User: An arginine sits among acidic and greasy neighbours on a helix of this target, a bacterial DUF2188 domain-containing protein. The binder is an antibody Fv.

Target: MSTRKKYHVTQKEDGTWQGKAQGGQRASVIADTKKEAMADTIRIAKNKPSSQVIIHKQDGKFQEERTYGGKDPYPPKG

Starting Fv: VH: EVQLLESGGGLVQPGGSLRLTCATSGFDFSDSELSWVRQAPGKGLEWVSSYISYIDEIYYADSVKGRFTISRDNSKSTLSLHMNSLRAEDSALYFCAKTEYDDLGGNGIGSWGQGTLVTVSS VL: DIQMTQSPSTLSASVGDRVTITCRASQSIYNRLAWYQQKPGKAPKLLIYTADNLQSGVPSRFSGSGSGTEFTLTISSLQPDDFATYYCQHNSASRETFGQGTKVEIK

What kind of evidence is there?

Reply: Every structure and binding effect here is computed, and none is measured. The starting Fv has no reliable placement on the target. Each variant is compared with the baseline, the best design so far. Binder residues are marked heavy or light and numbered sequentially along each chain.

User: Evaluate heavy E33D with heavy N107E, in CDR-H1 and CDR-H3. Neither original residue has a known partner.

Reply: Predicted affinity decreases. The variant cannot be placed reliably either, so contacts offer no explanation.

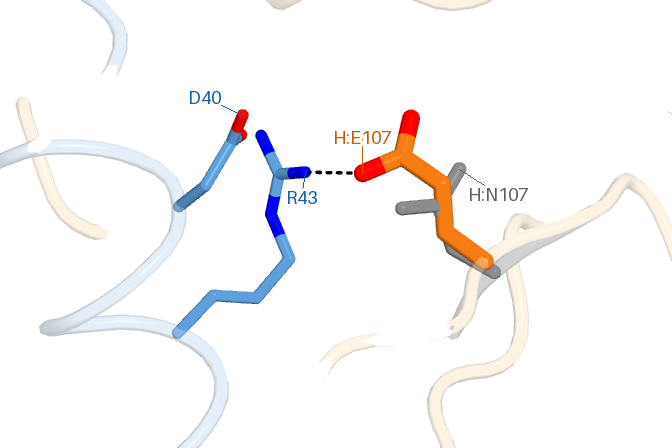
Heavy N107E near target Asp40 and Arg43, with the old binder overlaid on the new pose, the old side chain gray, the new one orange and target residues blue. Throughout, dashed lines are the polar contacts of just the one model drawn; the text counts only contacts that most of the models share.

User: Does heavy T99S, in CDR-H3, reduce affinity? The threonine's contacts are also unknown.

Reply: No, predicted affinity seems steady. Dropping a methyl group leaves the pose uncertain, and the baseline stays.

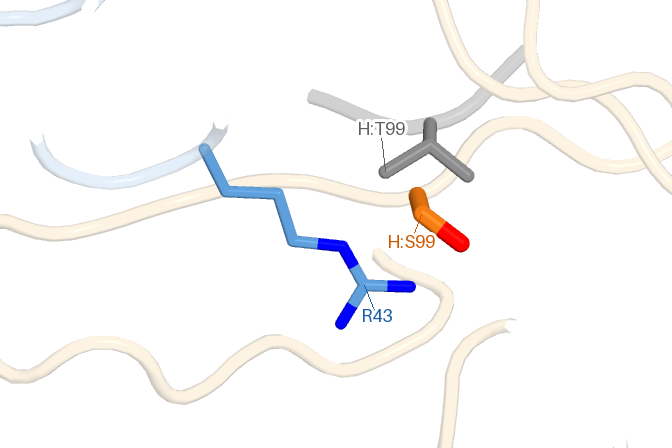
Heavy T99S with target Arg43.

User: Heavy Asp31, in CDR-H1, has no established partner. Does D31N weaken binding?

Reply: Yes, it is predicted to. The lost negative charge may matter, but no dependable pose shows how.

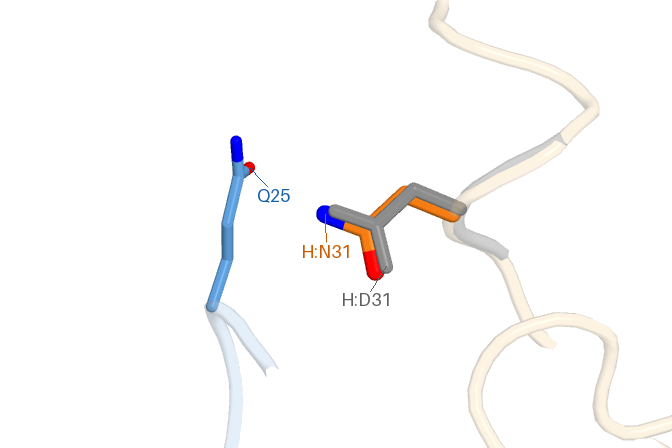
Heavy D31N with target Gln25, the old binder overlaid on the new pose.

User: Heavy Tyr54, in CDR-H2, is likewise unplaced. Does the Y54V variant bind less or more avidly?

Reply: More avidly, by prediction, and it becomes the baseline. A credible pose emerges, with heavy Val54 against target Ala39 and Ile42 and a backbone hydrogen bond to target Arg66. A nonpolar side chain probably suits this greasy patch of helix.

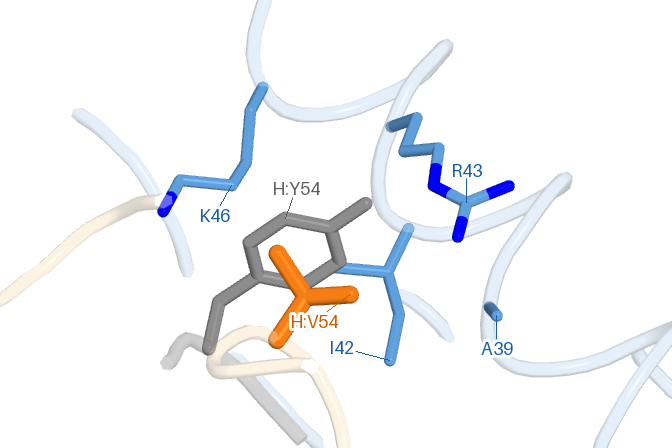
Heavy Y54V with target Ala39, Ile42, Arg43 and Lys46.

User: Evaluate heavy D103N, in CDR-H3, where the aspartate only grazes target Asn47.

Reply: Computed affinity decreases, and the pose becomes uncertain. So faint a contact does not explain the loss.

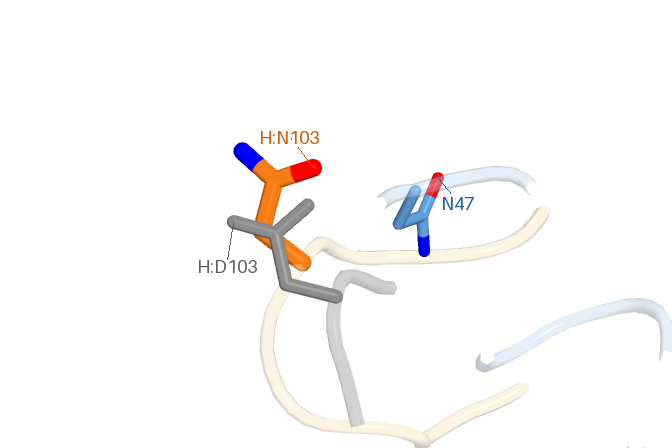
Heavy D103N with target Asn47, overlaid on the earlier pose.

User: Light Arg32, in CDR-L1, hydrogen-bonds to the backbone of target Ile30 and forms a salt bridge with target Asp40. Does R32V reduce affinity?

Reply: Yes, predicted affinity falls sharply, and no reliable pose remains. Valine's side chain can make neither interaction, which suggests the position needs a hydrogen-bonding group.

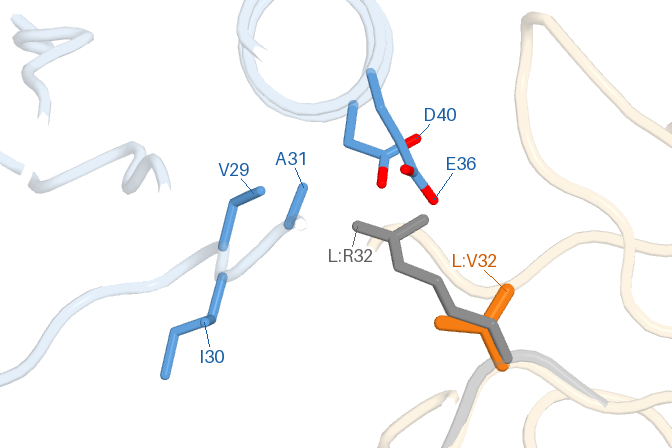
Light R32V with target Ile30, Glu36 and Asp40, overlaid on the earlier pose.

User: Heavy Tyr101, in CDR-H3, lies against target Arg43 and hydrogen-bonds to it. Does Y101K weaken binding?

Reply: Yes, greatly, in the model, and the placement becomes doubtful. Lysine removes the ring and brings a positive charge toward an arginine, both plausible costs.

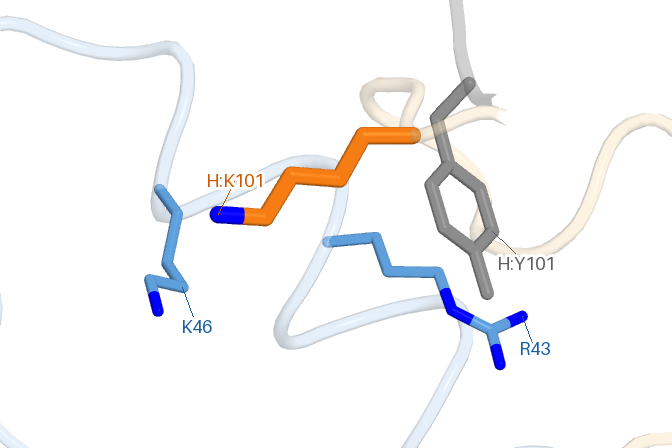
Heavy Y101K with target Arg43 and Lys46, overlaid on the earlier pose.

User: In CDR-L1, light Tyr30 covers target Ile30 and Ala31 and hydrogen-bonds to target Asp32, while light Arg32 holds target Ile30 and Asp40. With light Y30L and R32K, is binding less or more avid?

Reply: Less avid, by prediction, with no trustworthy pose. Leucine lacks the hydroxyl and lysine has fewer hydrogen-bond donors, so either change could be responsible.

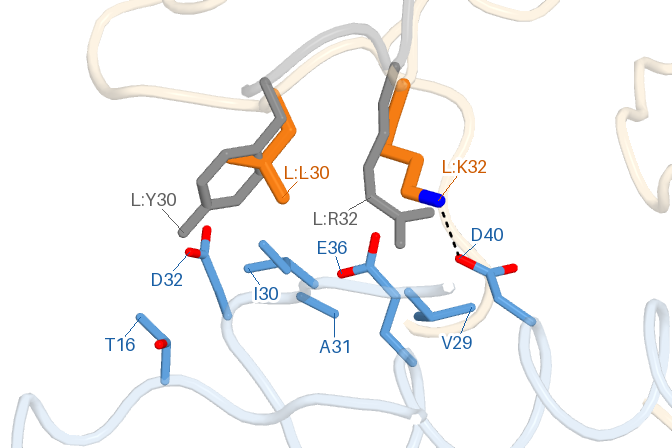
Light Y30L and R32K with target Ile30, Ala31, Asp32 and Asp40.

User: Evaluate heavy D31S. In this baseline, the aspartate forms a salt bridge with target Lys46.

Reply: Predicted affinity decreases steeply, and the pose is no longer dependable. Serine and the earlier asparagine both remove the charge, so an acid here probably helps anchor the binder.

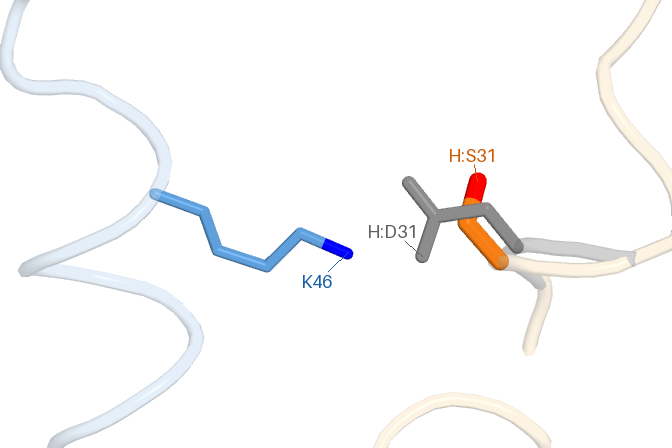
Heavy D31S with target Lys46, overlaid on the earlier pose.

User: Heavy Val54 sits on target Ala39 and Ile42, and heavy Asn107 brushes target Asp40 and Arg43. Do heavy V54W and N107R together reduce affinity?

Reply: No, predicted affinity increases, and both enter the baseline. Heavy Trp54 keeps valine's contacts, spreads onto target Arg43 and Lys46, and hydrogen-bonds to the backbone of target Ala39. Heavy Arg107 only skims target Asp40.

Nearby, heavy Asp31 replaces heavy Glu33 as the salt-bridge partner of target Arg43, and heavy Tyr101 gains packing on target Asp40, though two contacts elsewhere disappear. The indole's broader coverage may help, but the two changes cannot be credited separately.

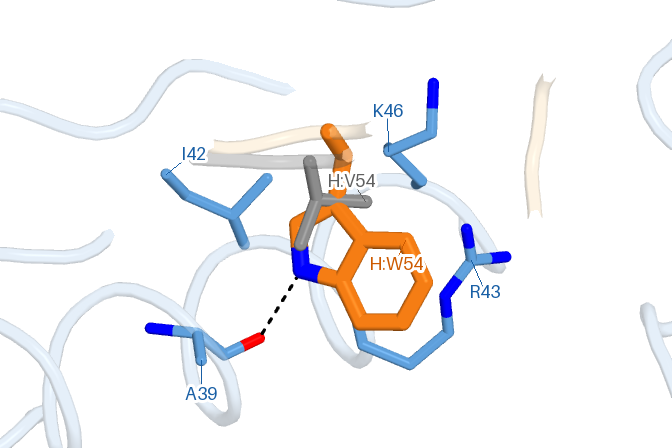
Heavy V54W with target Ala39, Ile42, Arg43 and Lys46.

User: Heavy Ile55, in CDR-H2, rests on target Met38 and Ala39. Light Ser94, in CDR-L3, touches and hydrogen-bonds to target Glu36. Does heavy I55T with light S94H weaken binding?

Reply: Yes, severely, in the prediction. Light His94 keeps serine's contacts, but heavy Thr55 loses target Met38, and heavy Trp54 loses its bond to target Arg66. Light Ala93 leaves target Glu36 as light Arg32 gains a salt bridge there. Poorer hydrophobic packing is a plausible cause, though neither change is tested alone.

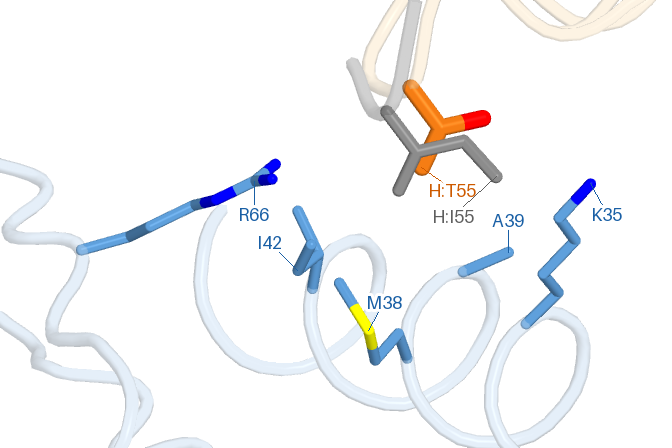
Heavy I55T with target Met38, Ala39 and Arg66.

User: Heavy Arg107 has just that faint contact with target Asp40. Does the R107Y variant bind less or more avidly?

Reply: Much less avidly, as modelled. Heavy Tyr107 packs against target Asp40 and Arg43, but heavy Tyr101 loses its packing on the former, and the latter switches from heavy Asp31 back to heavy Glu33. The ring may disturb better contacts, and it also removes a positive charge near an acid.

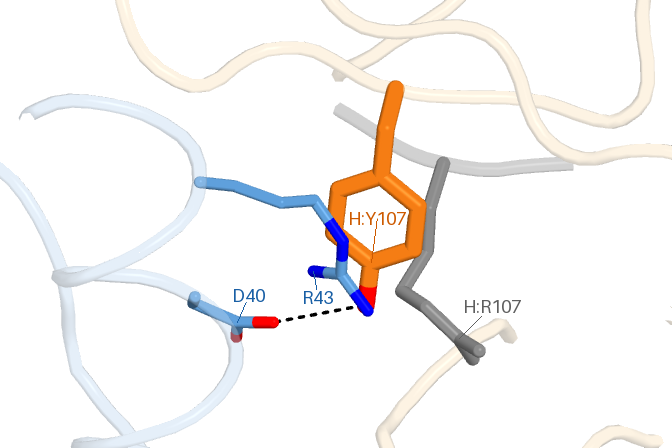
Heavy R107Y with target Asp40 and Arg43.

User: Evaluate light R32H. By now the arginine keeps only its hydrogen bond to the backbone of target Ile30.

Reply: Predicted affinity increases, and the change carries forward. Light His32 preserves that bond, while light Tyr30 gains packing on target Asp32 and light Ser92 on target Glu36. A compact donor may let its neighbours settle closer, and a full positive charge seems unnecessary.

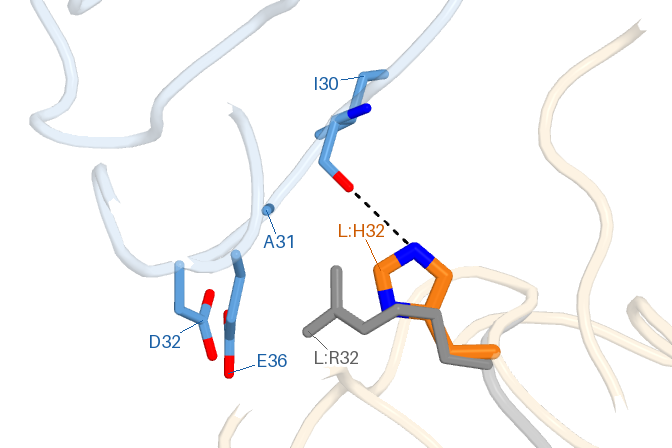
Light R32H with target Ile30, Asp32 and Glu36.

User: Heavy Leu104, in CDR-H3, is in marginal contact with target Ser28 and Ile44. Does L104E reduce affinity?

Reply: No, computed affinity seems steady, and the baseline keeps leucine. Glutamate is just as peripheral, which probably explains the tolerance.

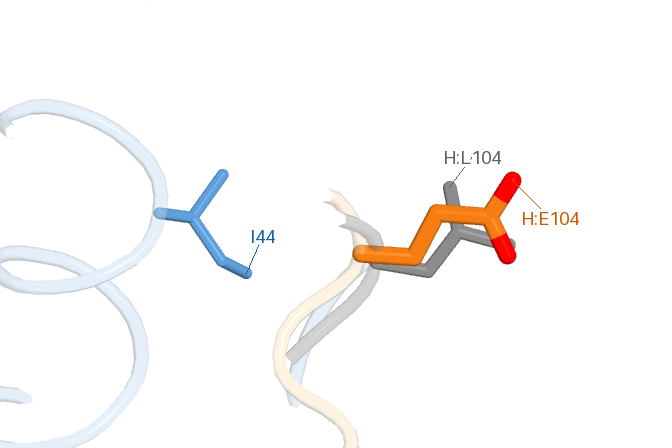
Heavy L104E with target Ile44.

User: Heavy Glu33 now has no lasting target contact, and light Ala93, in CDR-L3, leans on target Glu36. Does heavy E33Y with light A93P weaken binding?

Reply: No, it is predicted to strengthen it, and both join the baseline. Light Pro93 reaches target Ala39 as well as Glu36, although light Ser92 loses its packing on Glu36. Heavy Tyr33 finds no steady partner. Proline may add nonpolar contact and stiffen the loop, but an indirect contribution from tyrosine remains possible.

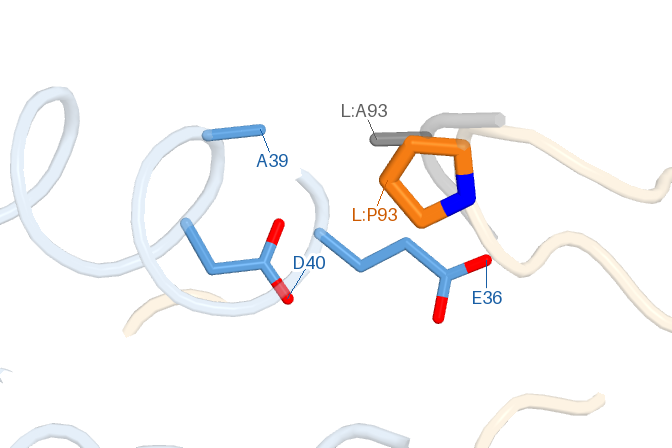
Light A93P with target Glu36, Ala39 and Asp40.

User: Light Ser92, in CDR-L3, hydrogen-bonds to target Glu36. Does the S92R variant bind less or more avidly?

Reply: About equally, by prediction, so serine stays. Light Arg92 forms salt bridges with target Asp32 and Glu36, but light Tyr30 loses its packing on target Ala31 and Asp32. The gains and losses may cancel.

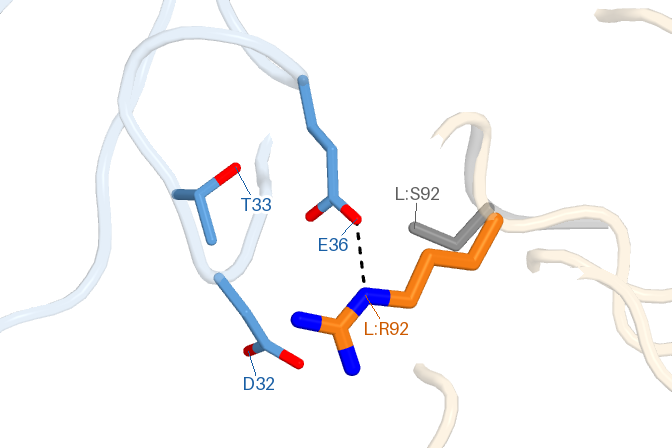
Light S92R with target Asp32, Thr33 and Glu36.

User: Evaluate light Y30K with light S94M. The tyrosine spans target Ile30, Ala31 and Asp32, hydrogen-bonding to the last, and the serine still bonds to target Glu36.

Reply: Predicted affinity decreases greatly. Light Lys30 forms a salt bridge with target Asp32 but packs only against Ile30. Light Met94 gives up target Glu36 and merely grazes Thr33, and light Pro93 slips off target Ala39. One new charge pair apparently cannot offset these combined losses.

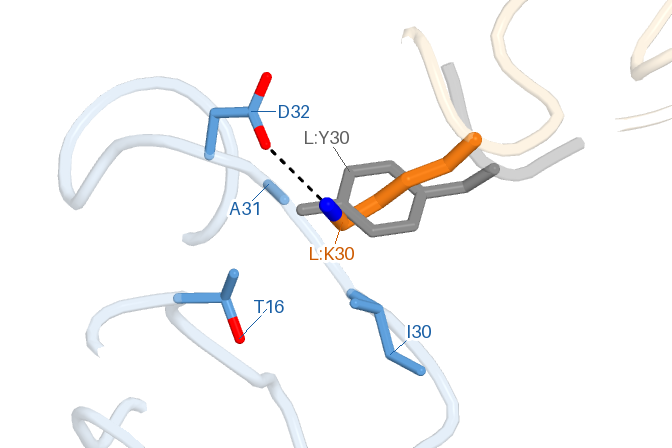
Light Y30K with target Ile30, Ala31 and Asp32.

User: Heavy Tyr101 now lies on target Asp40 and Arg43 and hydrogen-bonds to Asp40, while heavy Leu104 remains peripheral. Do heavy Y101N and L104N reduce affinity?

Reply: Yes, predicted affinity seems to decrease. Heavy Asn101 retains only the contact with target Arg43, light Pro93 loses target Ala39, and heavy Asn104 stays marginal. Since position 104 tolerates glutamate, the missing tyrosine is the likelier cause.

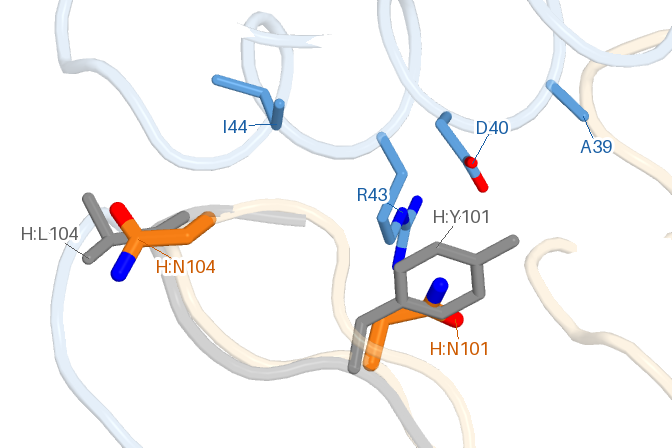
Heavy Y101N and L104N with target Asp40, Arg43 and Ile44.

User: Which design is best overall?

Reply: The one carrying heavy E33Y, Y54W and N107R with light R32H and A93P. It has a confidently modelled interface and is predicted to bind far better than the start.

Final Fv: VH: EVQLLESGGGLVQPGGSLRLTCATSGFDFSDSYLSWVRQAPGKGLEWVSSYISWIDEIYYADSVKGRFTISRDNSKSTLSLHMNSLRAEDSALYFCAKTEYDDLGGRGIGSWGQGTLVTVSS VL: DIQMTQSPSTLSASVGDRVTITCRASQSIYNHLAWYQQKPGKAPKLLIYTADNLQSGVPSRFSGSGSGTEFTLTISSLQPDDFATYYCQHNSPSRETFGQGTKVEIK

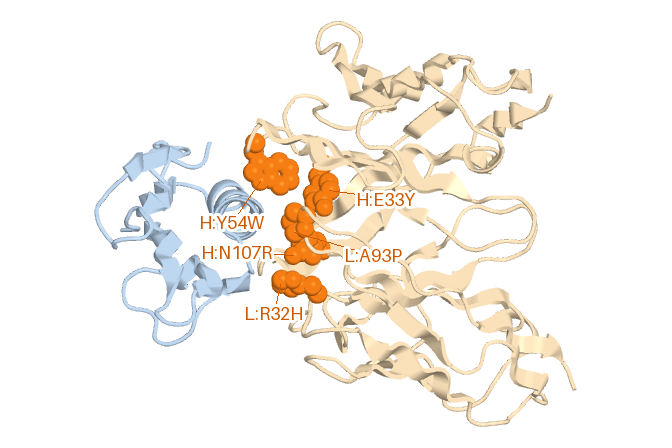
The final complex, with the target pale blue, the binder pale orange and side chains that differ from the start as orange spheres.

User: What does this target want from a binder?

Reply: The predictions favor hydrophobic cover over the target helix at Met38, Ala39 and Ile42, supplied by heavy Trp54, heavy Ile55 and light Pro93. Complementary charges surround it in the final model: heavy Asp31 pairs with target Arg43 and Lys46, heavy Glu57 with target Lys35, and heavy Arg107 with target Asp40.

They also favor tyrosines that both pack and hydrogen-bond, at heavy 101 over target Asp40 and Arg43 and at light 30 over target Ile30 to Asp32. Light 32 suits a compact donor such as histidine for the backbone of target Ile30, and serines at light 92 and 94 suffice for target Glu36.

The predictions discourage neutralizing heavy Asp31 or Asp103, replacing either of those tyrosines, or putting valine at light 32 or tyrosine at heavy 107. Extra salt bridges bring no predicted gain in the variants where they come with lost packing.